# Substitutions in a nanobody against an ASCH domain protein

The target was an ASCH domain-containing protein from Alkalicoccobacillus.

Target sequence: MQHTLELYDVPFYSIKSGRKTIEVRLNDQKMRSIQPNDILTFVYQKETIITTVVELLPYDSFLDLYQTIPFVEMDCENWTMHEMLAATYKFYTKSEEEKWGAVAIRITTAL

Starting nanobody, numbered sequentially along the chain: EVQLVESGGGLVQAGGSLRLSCVASGITISDDFMAWYRQPPGNERDWVATILDGDTFYADSVKGRFTVSRDNAKNTLYLQMNSLEPEDTATYYCWDHDHDIWGQGTLVTVSS

The predicted pose of the binder on its target:
């Protein structure tokens, strides 16, 4: 099955370079429809990156996720927990987090 | 009126301690993502400490010396600062992420 996700430029090019192998999202209805081996296409403006989903790792919260997944896998080496959470909560409310949880999506570049 | 008001700053000698308070009014801060920042004279505002629910995180420069805590009954965030160094001299600000508001700041001066 195929899915499309939009990204800002920094995370887009982090994935393109191969430095970012984990995408973090609210584990909402759309994310819960994704399964291992699905095609996950990332879009920034007119550029795309085709990836394959390796695994999906659900967590009750973004804090639990960030305490488990090394920041380097998100191309955030040397980020503090404060920075990661502050950046995350610009996109998601705590209410949404309580309802849905968080998910780490491991990806690999399609062959 | 919605506001955060810091207090407890002042002049202290190196090695001393201070406890900063941030009292919230017009909002409830229970379980909010909150932080302390500081702005040294002539410098940018730097992150100091964070509380999210019951979990706390600290900048490397203050780890082991500072403790952030929250008293929900008093609607107040605290920063206990021990073993103060001259480099800790700054205006300290309380921030509530959930409501996106800042306090006015409280000045801490650490003399050698």
């Amino acid at each position: 099955m195929q899915h499309t996700l939009e990204l800002y430029d920094v995370p887009f090019y982090s994935i393109k370079s191969g430095r970012k192998t984990i995408e973090v999202r609210l584990n909402d209805q759309k994310m819960r429809s994704i399964q291992p081996n699905d095609i996950l296409t990332f879009v920034y403006q007119k550029e795309t990156i085709i990836t394959t989903v390796v695994e999906l790792l659900p967590y009750d919260s973004f804090l639990d996720l960030y305490q488990t997944i090394p920041f380097v896998e998100m191309d955030c080496e040397n980020w503090t927990m404060h920075e990661m959470l502050a950046a995350t909560y610009k996109f998601y409310t705590k209410s949404e987090e309580e309802k849905w949880g968080a998910v780490a999506i491991r990806i690999t570049t399609a062959l | 009126e919605v506001q955060l008001v810091e207090s407890g700053g002042g002049l202290v000698q190196a090695g001393g301690s201070l406890r900063l308070s941030c009292v919230a009014s017009g909002i409830t801060i229970s379980d909010d993502f909150m932080a302390w920042y500081r702005q040294p004279p002539g410098n940018e505002r730097d992150w100091v400490a964070t509380i999210l629910d019951g979990d706390t995180f600290y900048a490397d420069s203050v780890k082991g010396r500072f403790t952030v805590s929250r008293d929900n009954a008093k609607n107040t965030l605290y920063l206990q600062m021990n073993s103060l160094e001259p480099e800790d001299t700054a205006t300290y600000y309380c921030w509530d992420h959930d409501h996106d508001i800042w306090g006015q700041g409280t000045l801490v001066t650490v003399s050698s």

All structures and effects on binding described here were computed, and none was tested experimentally.

## His97Val

His97, in the nanobody's CDR3, rested against the target's Tyr89. Modeling suggested that replacing it with valine greatly loosened binding. The variant could not be placed reliably on the target, perhaps because a branched, nonpolar side chain suited this loop position poorly. The starting design remained the parent sequence.

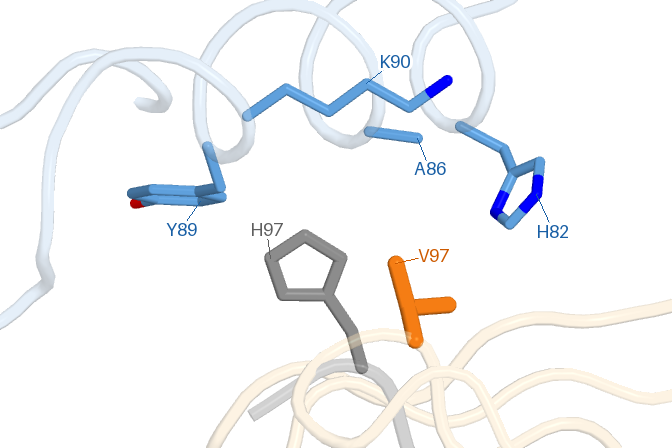
His97Val near target His82, Ala86, Tyr89 and Lys90, with the old side chain in gray, the new one in orange and target residues in blue. Dashes in these pictures mark polar contacts in a single prediction; the text counts only contacts that most of the models share.

## Asp98Val

Next door, Asp98 formed a salt bridge with the target's Lys94. For valine here, the predicted verdict was roughly neutral, and the substitution was not kept. Val98 made no lasting contact, and the backbone hydrogen bond from the nanobody's Asp31 to Lys94 also disappeared. Those links apparently added little, as is common when water competes for polar groups.

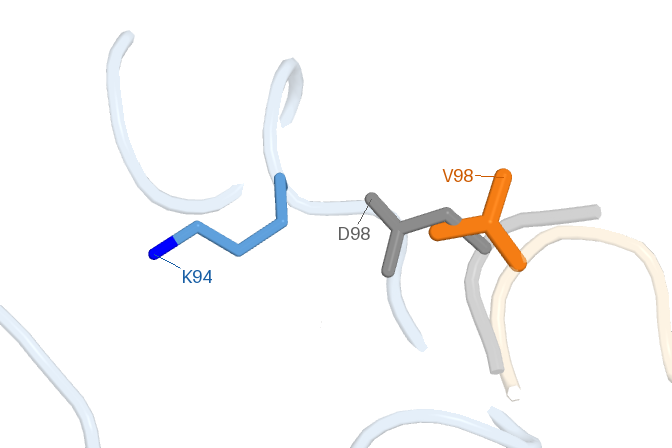
Asp98Val beside target Lys94.

## Phe33His

Phe33, in CDR1, lay across a helical patch formed by the target's His82, Leu85, Ala86 and Tyr89. In predicted binding, histidine was a large step backward from the parent sequence. No dependable binding arrangement emerged. Histidine kept a flat ring, but a smaller, more polar one, probably a poor match for this largely nonpolar surface.

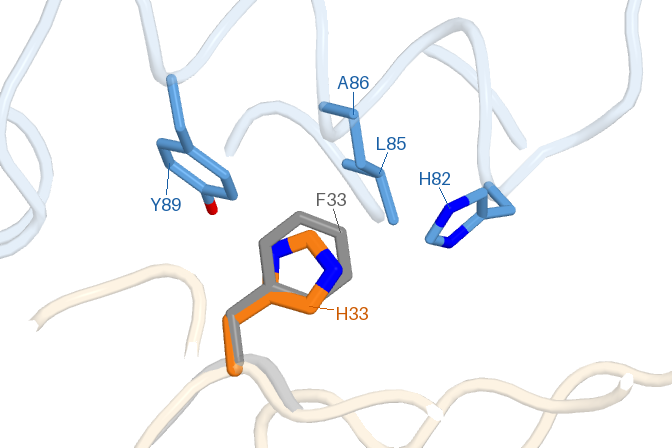
Phe33His laid onto the earlier pose, with target His82, Leu85, Ala86 and Tyr89.

## Thr50Ile

Thr50, in CDR2, was hydrogen-bonded to the target's His82. With isoleucine, predicted affinity fell far below that of the parent sequence, and the nanobody's position became uncertain. Isoleucine shares threonine's branching but is larger and has no hydroxyl, so it may have crowded His82 while depriving it of a partner.

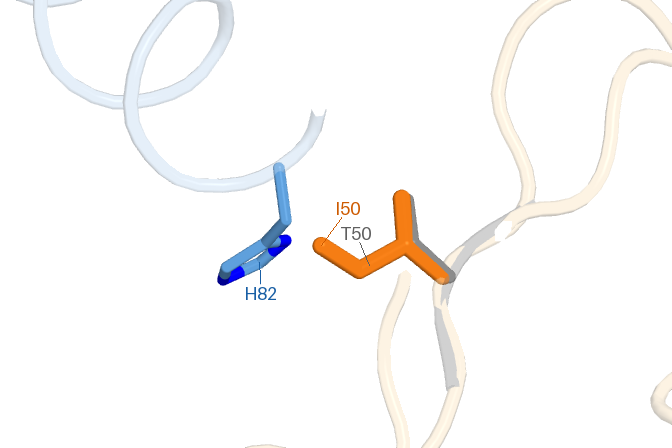
Thr50Ile laid onto the earlier pose, with target His82.

## Phe57Asp

The ring of CDR2's Phe57 leaned on the target's Leu63 and Met81. The modeled interaction suffered badly when it became aspartate, and no convincing complex formed. A short, charged side chain could hardly cover those greasy residues, and would probably pay heavily for shedding water beside them.

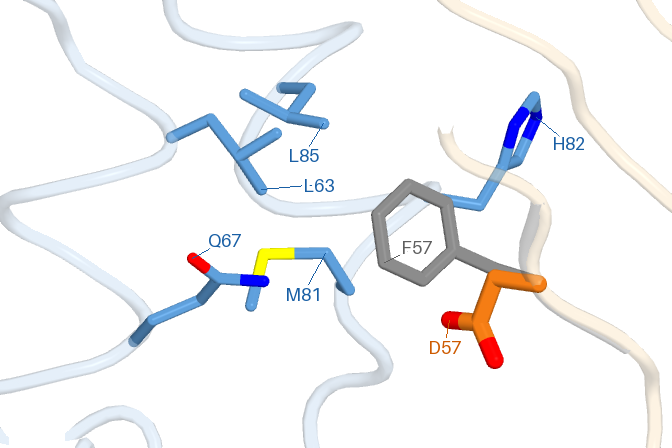
Phe57Asp laid onto the earlier pose, with target Leu63, Gln67, Met81, His82 and Leu85.

## Leu52Tyr

Leu52, also in CDR2, nestled against the target's Leu63 and Leu85. The models indicated that tyrosine here weakened binding severely, and they offered no trustworthy placement. A long, rigid ring with a polar tip may not have fitted where a compact aliphatic side chain had sat.

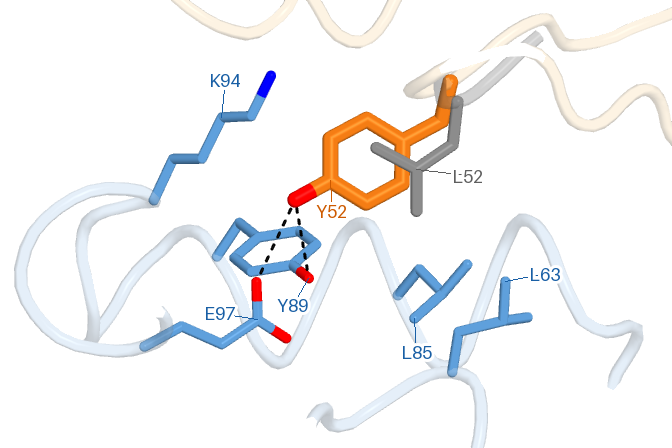
Leu52Tyr near target Leu63, Leu85, Tyr89, Lys94 and Glu97.

## His97Asn

This design exchanged the nanobody's His97, which lay against target Tyr89, for asparagine. The predicted effect was favorable, and the variant became the parent sequence.

Asn97 only grazed Tyr89, so the contacts did not explain the gain. Asparagine and histidine are both polar and, unlike valine, unbranched at the first side-chain carbon. The loop may have valued those properties more than contact with the tyrosine.

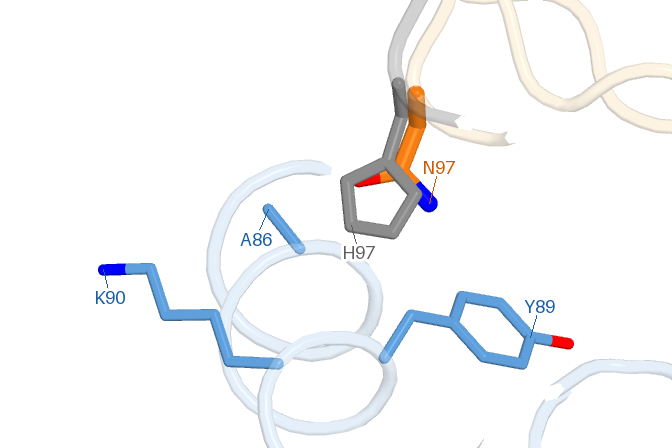
His97Asn near target Ala86, Tyr89 and Lys90.

## Phe33Gln

With Asn97 in place, glutamine replaced the nanobody's Phe33 over target His82, Leu85, Ala86 and Tyr89. This was a major predicted setback from the parent sequence, with no well-defined complex. A flexible chain ending in an amide probably could not stand in for a broad hydrophobic face.

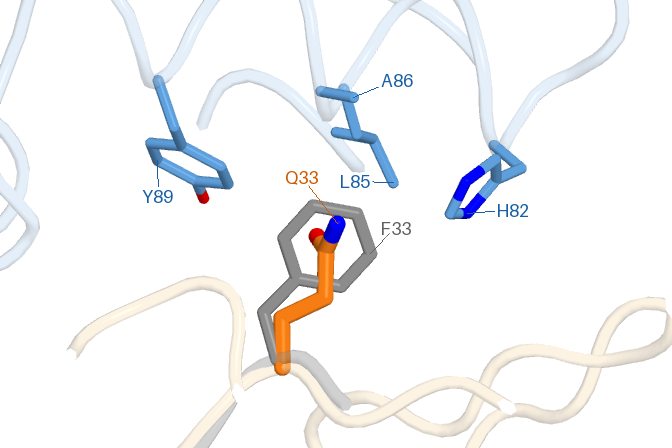
Phe33Gln laid onto the earlier pose, with target His82, Leu85, Ala86 and Tyr89.

## Phe57Asn

Asparagine took the place of the nanobody's Phe57, which covered target Leu63 and Met81. Computed affinity dropped steeply relative to the parent sequence, and the binding mode was unresolved. Since this neutral residue fared as poorly as aspartate, the missing hydrophobic ring was a likelier cause than charge alone.

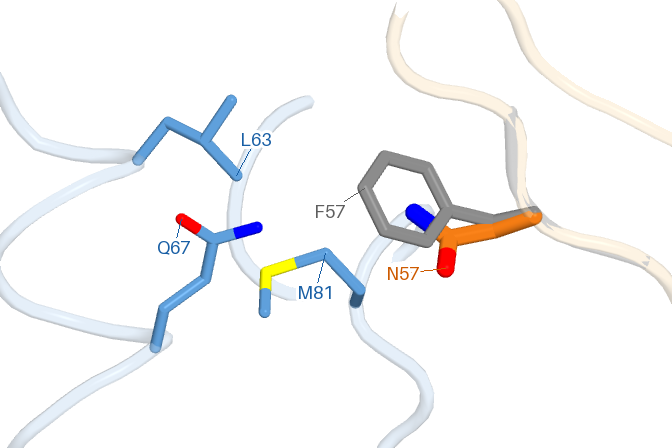
Phe57Asn laid onto the earlier pose, with target Leu63, Gln67 and Met81.

## Leu52Ile

The nanobody's Leu52, in contact with target Leu63 and Leu85, became its isomer isoleucine. The predicted interaction benefited, and Ile52 joined Asn97 in the parent sequence.

Ile52 kept contact with both leucines, while the nanobody's nearby Asp55 gained a hydrogen bond to the target's Gln67. Moving the branch closer to the backbone may have settled CDR2 in a way that allowed this bond, without adding tyrosine's bulk.

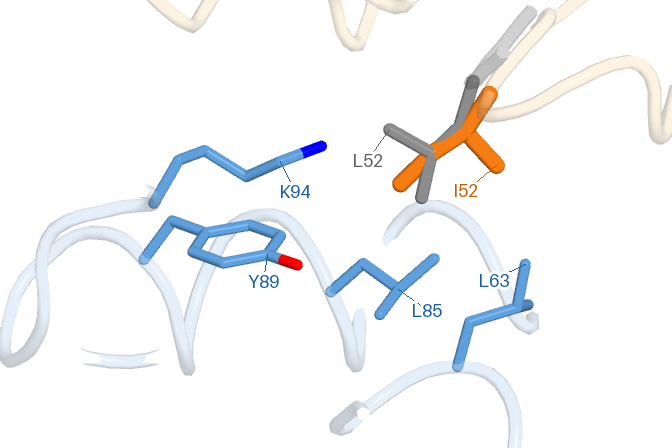
Leu52Ile near target Leu63, Leu85, Tyr89 and Lys94.

## Phe33Tyr

This substitution added just a hydroxyl to the nanobody's Phe33, the ring lying over target His82, Leu85, Ala86 and Tyr89. Modeling pointed to much looser binding than in the parent sequence, and the variant found no reliable position. The site may have lacked either room for the hydroxyl or a partner to bond with it.

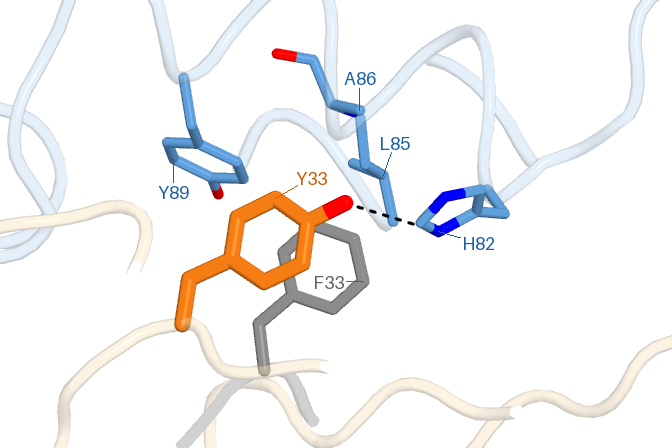
Phe33Tyr laid onto the earlier pose, with target His82, Leu85, Ala86 and Tyr89.

## Ala35Gln

Ala35, in CDR1, only brushed the target's His82. For glutamine, the computed verdict was strongly unfavorable, with no credible docked arrangement. Alanine's small size may have been its contribution: His82 was already surrounded by the nanobody's Phe33, Tyr37, Trp47, Thr50 and Trp95, probably leaving little space for a longer side chain.

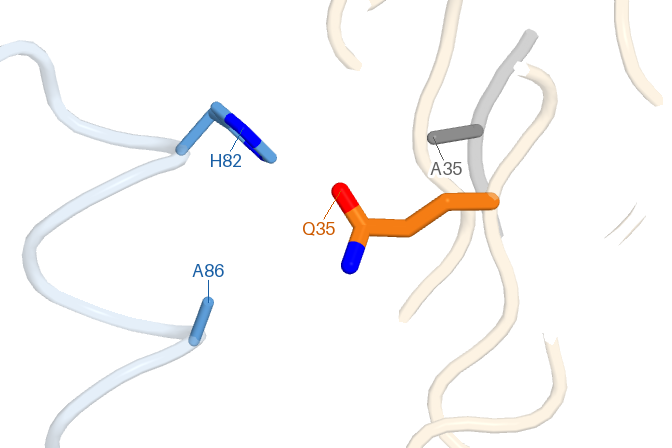
Ala35Gln near target His82 and Ala86.

## Phe57Tyr

Here the nanobody's Phe57, set against target Leu63 and Met81, became tyrosine. Predicted binding took a step back from the parent sequence, though a smaller one than with aspartate or asparagine.

Tyr57 stayed against Met81 and hydrogen-bonded to the target's Gln67, but no longer covered Leu63. Keeping the ring probably limited the damage, while the new bond apparently did not repay the lost hydrophobic contact.

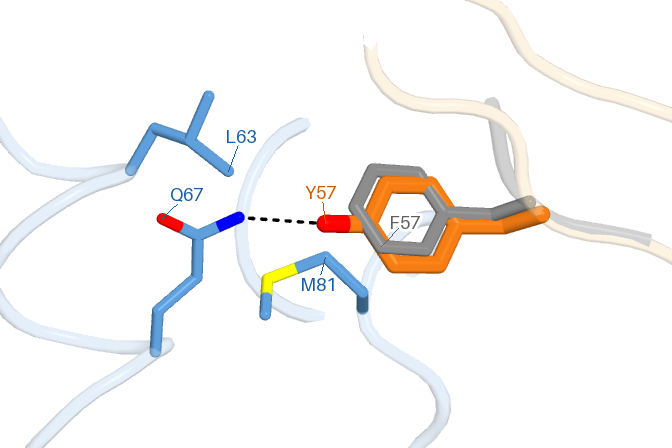
Phe57Tyr near target Leu63, Gln67 and Met81.

## Asp98Arg

In the parent sequence at this stage, the nanobody's Asp98 made only glancing contact with target Lys94. Swapping it for arginine brought a sharp decline in predicted affinity.

Arg98 merely skimmed the target's Thr93, and the interface shifted. The nanobody's Ile52 left target Leu63 for Tyr89, and its Asp53 came against target Lys94 but also near the like-charged Glu98 of the target. In the framework, Tyr37 lost its packing with target His82, as did Trp47 with target Thr80. A long, positive side chain near Lys94 may have pushed the nanobody out of its better fit.

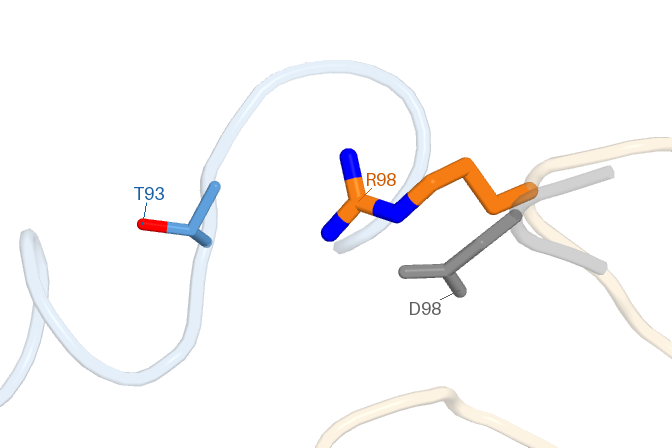
Asp98Arg near target Thr93, with the old binder laid onto the new pose.

## Asp98Val alongside Ile52 and Asn97

Valine again replaced the nanobody's Asp98, which now only just reached target Lys94. The modeled interaction suffered compared with the parent sequence.

Val98 again had no persistent contact, and the hydrogen bond between the nanobody's Asp55 and target Gln67 vanished. The starting design had lacked that bond, which may be why the same substitution was neutral there. The contacts did not reveal how a CDR3 change reached CDR2.

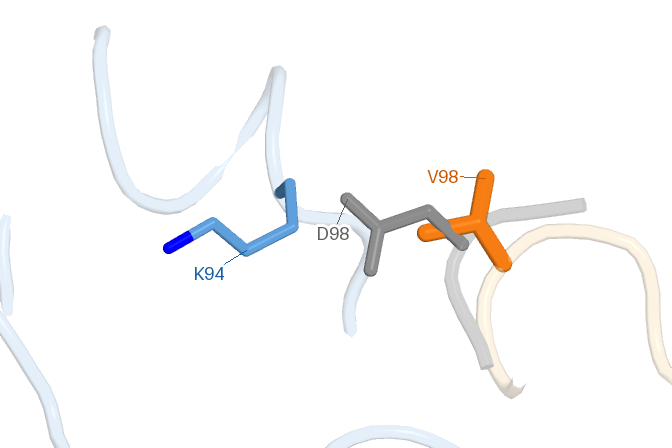
Asp98Val beside target Lys94.

## Phe33Val

Valine replaced the nanobody's Phe33 on the patch made by target His82, Leu85, Ala86 and Tyr89. The models suggested far weaker binding than for the parent sequence and did not settle on a complex. Valine was nonpolar but probably too small to span the patch. Together with histidine, glutamine and tyrosine, it implied that this site needed both phenylalanine's shape and its hydrophobicity.

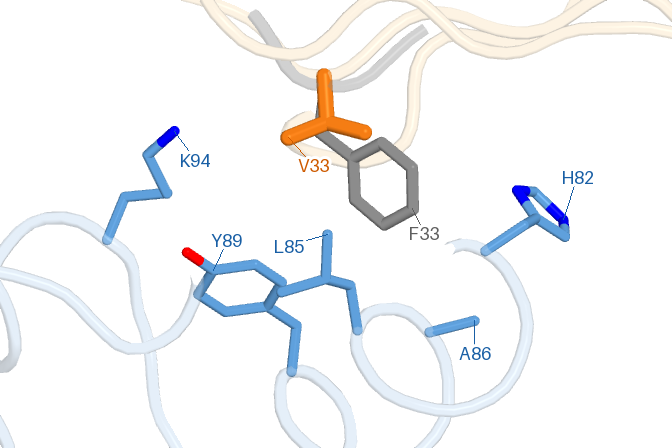
Phe33Val laid onto the earlier pose, with target His82, Leu85, Ala86, Tyr89 and Lys94.

## Trp95Tyr

Trp95, in CDR3, pressed against the target's His82. The predicted result for tyrosine was highly unfavorable. Tyr95 held no steady contact with the target, and the nanobody's Ile52 lost touch with target Leu63. The smaller ring probably could not reach His82 as the indole had, loosening the fit elsewhere too.

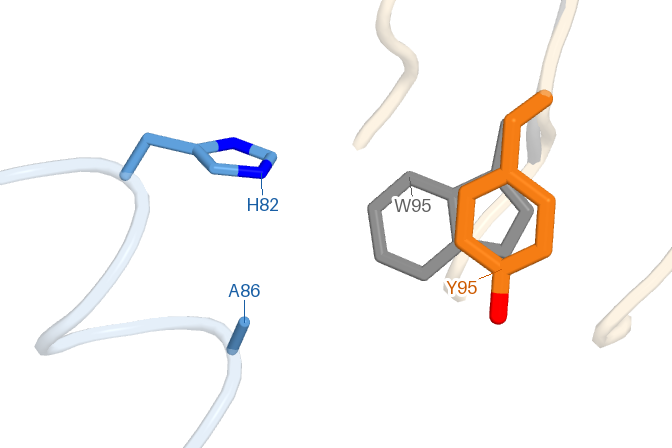
Trp95Tyr near target His82 and Ala86.

## The resulting nanobody

The best design carried His97Asn and Leu52Ile. It was predicted to bind far better than the starting nanobody, and its interface was modeled with confidence.

Final sequence: EVQLVESGGGLVQAGGSLRLSCVASGITISDDFMAWYRQPPGNERDWVATIIDGDTFYADSVKGRFTVSRDNAKNTLYLQMNSLEPEDTATYYCWDNDHDIWGQGTLVTVSS

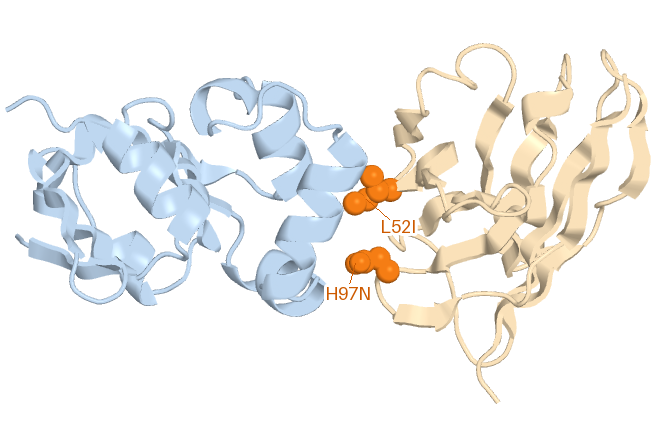
The whole final complex, with the target in pale blue, the nanobody in pale orange and the side chains of Ile52 and Asn97 as orange spheres.

## What this target wanted from a binder

The predictions favored a close enclosure of the target's His82. The nanobody's Phe33 and the large ring of Trp95 lay against it, while Tyr37, Trp47 and Thr50 supplied hydrogen bonds. Tyr37 and Trp47 were never varied, but small side chains were preferred at 35 and 50, with a hydroxyl at the latter. Phe33 also covered target Leu85, Ala86 and Tyr89, and tolerated none of the replacements tried.

On the target's hydrophobic Leu63, Met81 and Leu85, the models preferred a compact aliphatic residue at nanobody position 52, ideally isoleucine, and phenylalanine at 57, with Asp55 bonding to target Gln67 alongside. In CDR3 they favored a small polar residue at 97 and keeping aspartate at 98, although a salt bridge to target Lys94 appeared dispensable.

The changes predicted to cost most were extra bulk at nanobody positions 35, 50 and 52, smaller side chains at 33, 57 and 95, valine at 97 and arginine at 98. Even a single hydroxyl added to Phe33 or Phe57 was disfavored.